The target is phospholipase D from Enterobacteriaceae.

Target sequence: MKIKSMVMIATLLWAAVPMANASVQVGFSPEGSARGLVLDTIHHARHTIDVMAYSFQSADIVQALVDAEKRGVVVRAVIDKKRNQGKVSQQAIAFATANGIAIELDDHYHIQHDKTMIVDGDTLETGSFNFAKSAEFANSENVLVIRGEPDVVAQYQAHFDSRWNIARQHG

Starting minibinder sequence: DDDDDDDAGLPPEHREAIQEYADIKVKHFGGSRSDAKRNARLYTLKELLKLIKSLKPFLKAEDDDDDDDDDDDDDDDD

Predicted structure:
Amino acid sequence: MKIKSMVMIATLLWAAVPMANASVQVGFSPEGSARGLVLDTIHHARHTIDVMAYSFQSADIVQALVDAEKRGVVVRAVIDKKRNQGKVSQQAIAFATANGIAIELDDHYHIQHDKTMIVDGDTLETGSFNFAKSAEFANSENVLVIRGEPDVVAQYQAHFDSRWNIARQHG
Amino acid sequence: DDDDDDDAGLPPEHREAIQEYADIKVKHFGGSRSDAKRNARLYTLKELLKLIKSLKPFLKAEDDDDDDDDDDDDDDDD
């Protein structure tokens, strides 16, 4: 019987790791750049999208999340329970869940008021932008997309995980 | 529109569903028809027909409820 522990040859990889620069993109409503940035961030997702939303209503954004699910991206959403009892929100939830998106309704906090996506564990989208037509086309809104800030993203990921787990227990 | 249409290997019913999906996306969401067709090709015919069927009532609800304004004031729940 040959038990050769392959001694782990600690091969220091000679490949230079490029220094990824941190970046922040900004977008605004009603000019269209906030909506564009949100949709582009979803479109480029490859692995996961963790969503915290207040209003969950915009058909174009929810459809983009469904297309991501079809690409094999795992999409989870924590949304405010009270805010999303209207007809448009209920249709958005029904459409999203029928197409593979996991949704938890948060009623543990007074309001689930975060408007945030964590994409692929390395990209943070945040700001004032609800998933509603008014935020897309009428309201004054701001959106940031932050890359290359792993400590910031990790804090938002912990925040999402906390709200996701509480919503699942109570909802 | 078939300028970038590489759907020739698909049954006619599937090609028609791709075009219907793209028409819906361009009409309601804007953007590129060729991108919409590319997204449609992610789906089997059965999935695409189900998606179109479920999307239509959602779009109707959105059109009927014409500005679910973002009211951040949370009045109490009497």

Every structure and effect described here is computed by a predictive model, and none is measured.

D68→H: a worse binder, by prediction. D68 lies in the binder's acidic C-terminal tail and only grazes target Q57, R83, A132 and S134. The histidine mutant cannot be placed on the target with confidence. Lost attraction to R83 may contribute, but such light contacts explain little. The starting sequence remains the working design.

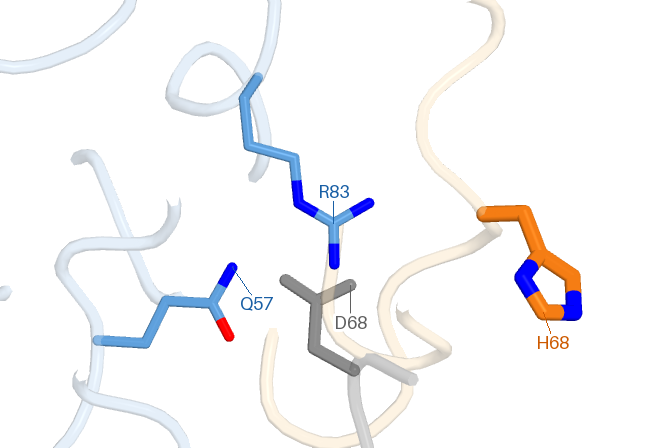
D68→H overlaid on the earlier pose near target Q57 and R83, with the old side chain gray, the new one orange and target residues blue. The close-ups each come from a single predicted structure, whose polar contacts are dashed; only those that persist from model to model count as bonds in the text.

The D77→G variant is predicted to bind the target about as well as the working design. Neither aspartate nor glycine makes a lasting contact from this position near the tail's end, which suggests that the charge is dispensable. The substitution is not kept.

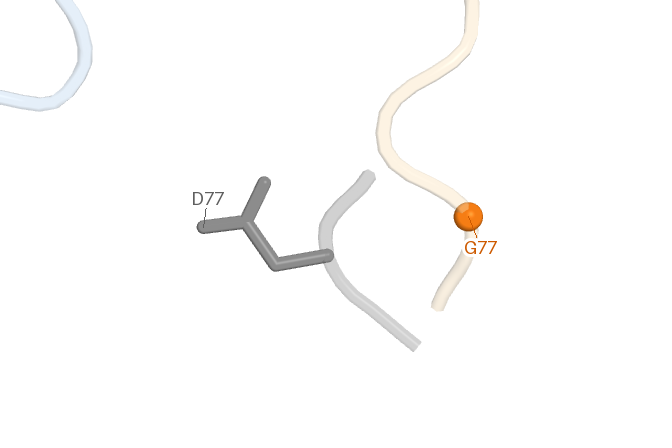
D77→G in the mutant's pose, with no target residue close enough to draw.

Our calculations indicate that Y21→M + E62→D favors complex formation. In binder helix 2, methionine keeps the tyrosine's packing against target Q63 but gives up its hydrogen bonds to Q63 and D67. In helix 4, the shorter aspartate stays against target K133 but loses the glutamate's packing and hydrogen bond at A59. Binder K25 gains contact with Q63 and binder D63 forms a salt bridge with K133, while binder D69 loses its backbone hydrogen bond to target R83. The gain cannot be assigned to either substitution, and both enter the working design.

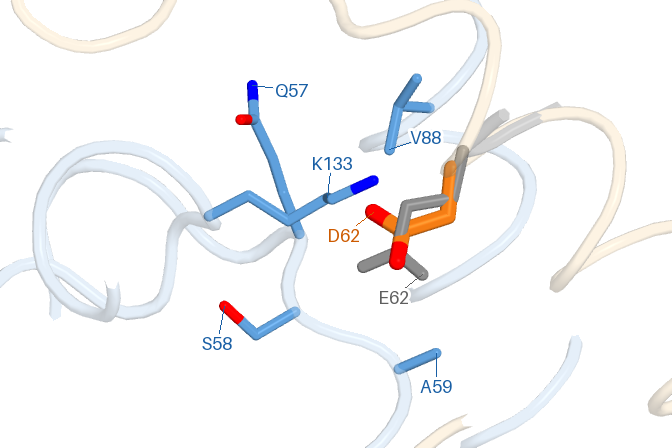
E62→D with target Q57, S58, A59, V88 and K133.

What S54→L does to predicted binding is weaken it. Both side chains pack against target F95 from helix 4, and binder A61 loses contact with target K87. Leucine would ordinarily suit an aromatic neighbor, so its bulk may disturb how the helix sits. Serine stays.

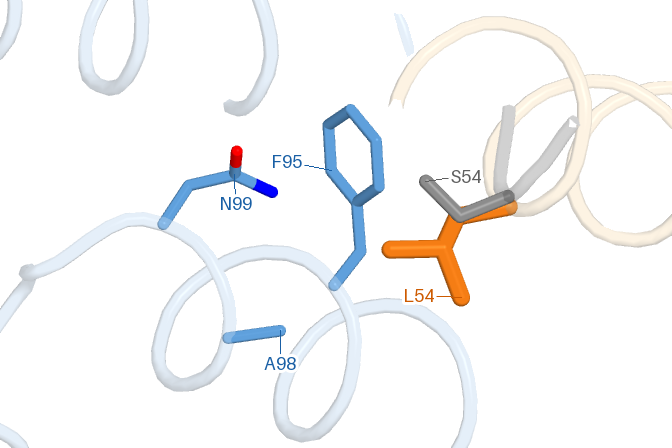
S54→L with target F95, A98 and N99.

L59→I: a better binder in the model. Either residue only brushes target A59, but binder D62 now packs against target S58 and A59 and hydrogen bonds to the A59 backbone. The β-branched isoleucine may therefore act indirectly, by adjusting helix 4. Contact between binder A61 and target K87 is lost here too, so that loss need not be harmful. I59 is carried forward.

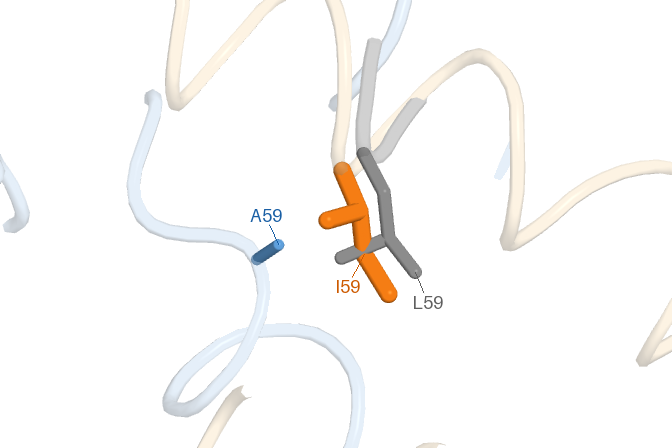
L59→I beside target A59.

The Y43→F + A61→E variant is predicted to bind the target far worse. Y43, in the loop before helix 4, hydrogen bonds to target D67 and packs against K70, while binder A61 lightly touches target V88 and Q91. Phenylalanine lacks the hydroxyl for that bond, and glutamate brings charge near a nonpolar valine. Either could be responsible, and the mutant has no reliable pose to examine. Neither is kept.

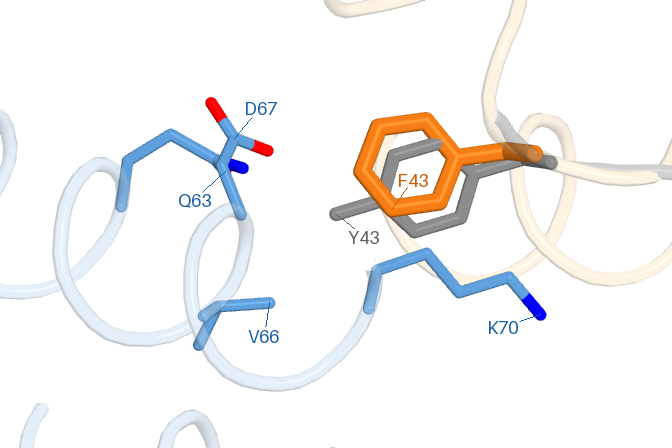
Y43→F overlaid on the earlier pose, with target Q63, V66, D67 and K70.

Our calculations indicate that F29→R + Y43→D strongly disfavors complex formation, again leaving no dependable pose. F29 in helix 2 lies against target A59, D60 and Q63, and its backbone hydrogen bonds to target R35. Arginine would put like charge near R35, and aspartate at binder position 43 would do the same near target D67. Both mutants lacking Y43 fare badly, although neither isolates its role. Both aromatic residues stay.

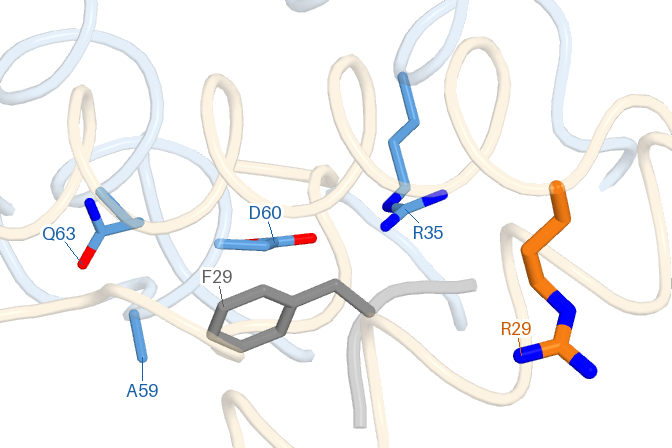
F29→R overlaid on the earlier pose, with target R35, A59, D60 and Q63.

What D65→A + D66→F does to predicted binding is leave it about as is. Neither tail aspartate holds a stable contact in the working design. Alanine now packs against target V88, and phenylalanine against target K133 and A138. Added packing from a probably mobile segment seems to be worth little, and the pair is not adopted.

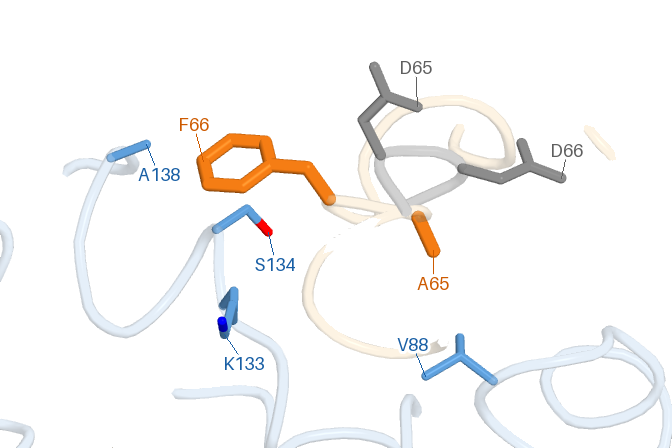
D65→A + D66→F in the mutant's pose, with target V88, K133, S134 and A138.

F58→L + D71→E: a worse binder, as modelled. From helix 4, F58 fills a site formed by target Q57, A59, V62, Q91, A92 and F95, and the smaller leucine no longer reaches Q57 or V62. In the tail, D71 skims target Y54 and H113, whereas glutamate packs against Y54. Binder D62 also comes close to the like charge of target E136. An underfilled site is a plausible cause, but the tail substitution may matter as well. The working design is unchanged.

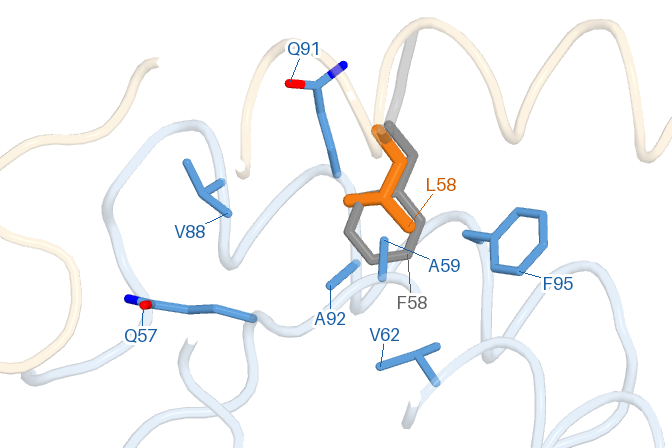
F58→L with target Q57, A59, V62, V88, Q91, A92 and F95.

The D70→N variant is expected to bind the target about as well. The tail aspartate makes only glancing contact with target R83, and asparagine has no regular partner. Binder A61 gains packing against target V88. The charge at position 70 appears to add little, and the substitution is set aside.

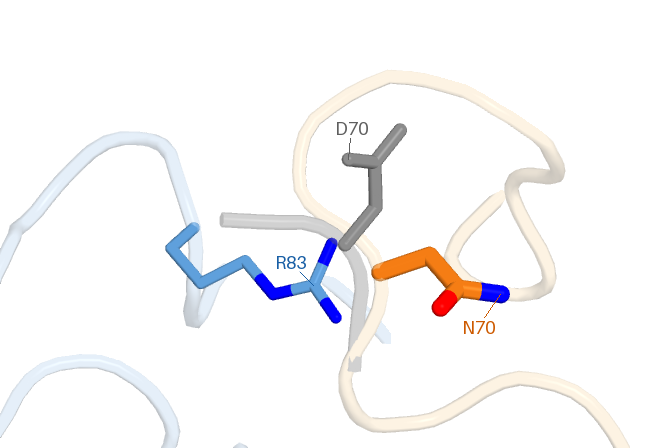
D70→N near target R83.

Our calculations indicate that K46→E is neutral toward complex formation. This helix 4 position has no persistent target contact with either side chain, which probably explains why a charge reversal is tolerated. K46 is retained.

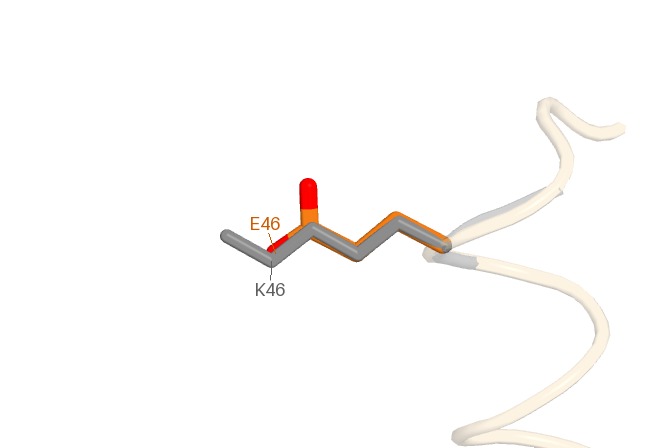
K46→E, with no target residue near enough to show.

What D73→K does to modelled binding is leave it essentially unchanged. The tail aspartate has marginal contact with target Y54, and lysine settles on no partner. Little seems to depend on this side chain, and the working design keeps D73.

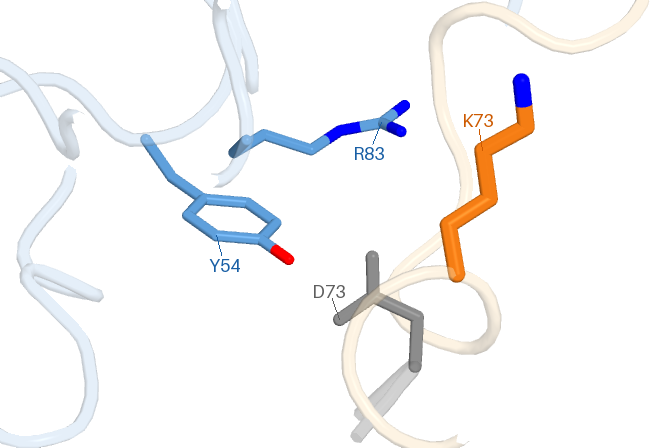
D73→K near target Y54 and R83.

N39→Q + S54→G: a better binder, by prediction. In helix 3, glutamine packs against target D67 just as asparagine does. Glycine reduces the serine's packing against target F95 to a light touch, and binder D62 loses contact with target S58. These contacts do not explain the gain. A preference for a small residue at position 54 would fit the leucine result, but Q39 could equally be responsible. Both join the working design.

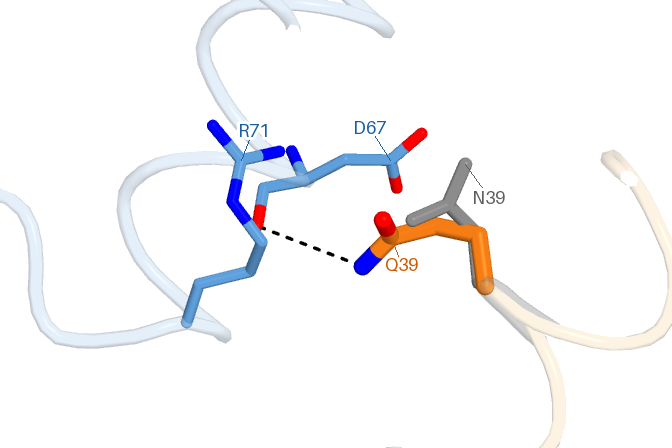
N39→Q with target D67 and R71.

The D71→E variant is predicted to bind the target far worse. In this working design the tail aspartate only grazes target R83. Glutamate makes no lasting contact, and the binder's pose shifts. The charge is unchanged, so side-chain length may matter, although the contacts do not show why. The result also cautions against blaming F58→L alone for the earlier decline. D71 stays.

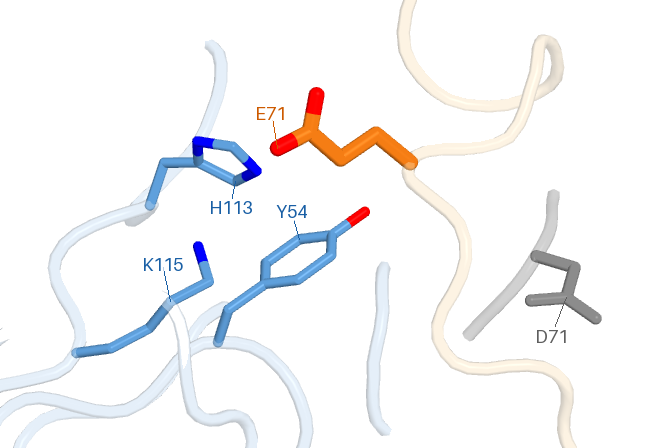
D71→E in the mutant's pose, with target Y54, H113 and K115.

Our calculations indicate that D62→V favors complex formation. The helix 4 aspartate hydrogen bonds to the backbone of target A59 and packs against A59, V88 and K133. Valine keeps only the K133 packing, but its backbone now hydrogen bonds to that lysine, as does the backbone of binder D65. The salt bridge from binder D63 to K133 disappears. Valine may suit the lysine's hydrocarbon stem while avoiding the cost of burying a carboxylate. It is carried forward.

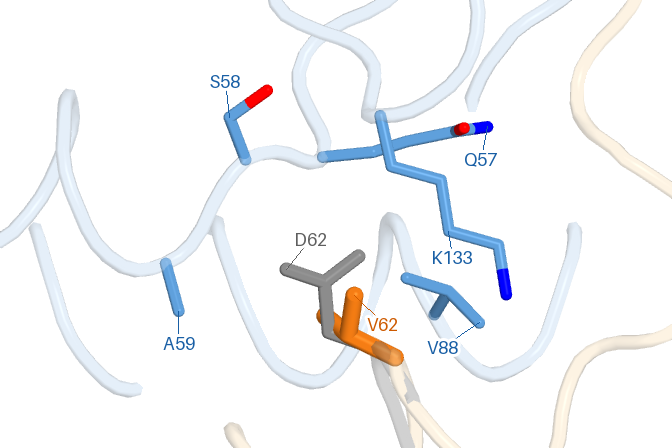
D62→V with target Q57, S58, A59, V88 and K133.

What A61→L does to predicted binding is leave it much the same. Alanine in helix 4 just reaches target V88 and Q91, whereas leucine packs against target K87 and Q91. Binder D69 also gains a salt bridge with target R83. These contacts may be too exposed to add much, and leucine is not adopted.

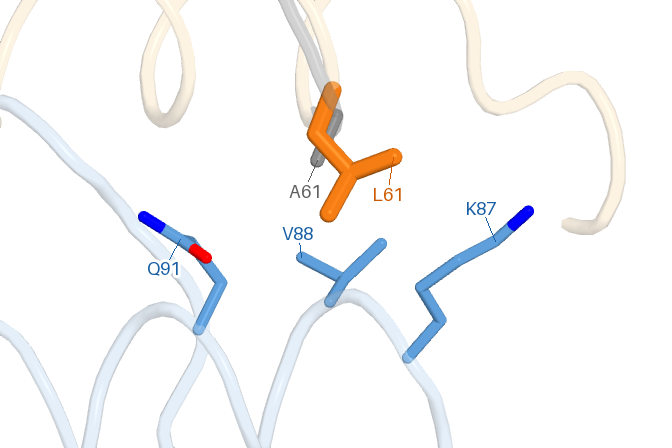
A61→L with target K87, V88 and Q91.

The best design overall carries Y21→M + N39→Q + S54→G + L59→I + E62→V. It is predicted to bind far better than the starting sequence, and its interface is modelled with confidence.

Final sequence: DDDDDDDAGLPPEHREAIQEMADIKVKHFGGSRSDAKRQARLYTLKELLKLIKGLKPFIKAVDDDDDDDDDDDDDDDD

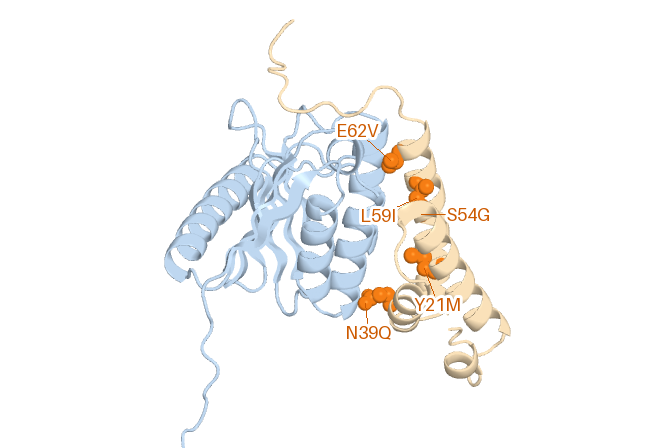
The final complex, with the target pale blue, the binder pale orange and the side chains that differ from the start as orange spheres.

The predictions favor a binder that covers the target's helical surface with nonpolar side chains and matches the neighboring charges. Binder F58 fills the site between target A59, V62, A92 and F95, binder L51 and L55 cover F95, and binder F29 lies across target A59, D60 and Q63. Target D67 pairs with binder K25 and accepts a hydrogen bond from Y43, while target K70 pairs with binder E47 and packs against L42 and Y43. Support for the aromatic residues at 29, 43 and 58 comes from their contacts and from double mutants, and the other contacts just listed are not tested by substitution.

The clearest individual preferences are for β-branched nonpolar residues in helix 4: isoleucine at 59, and valine at 62 against target K133. M21, Q39 and G54 are favored only as parts of pairs. In the tail, binder D69, D71 and D72 hydrogen bond to target R83, N130 and H113 respectively in the final model, and aspartate is preferred at 68 and 71 over the alternatives tried.

The predictions argue against leucine at binder position 54, histidine at 68 and glutamate at 71, and less directly against replacing the interface aromatics. Added packing at 61, 65 and 66 brings no computed benefit, nor do the charge changes tried at 46, 70, 73 and 77.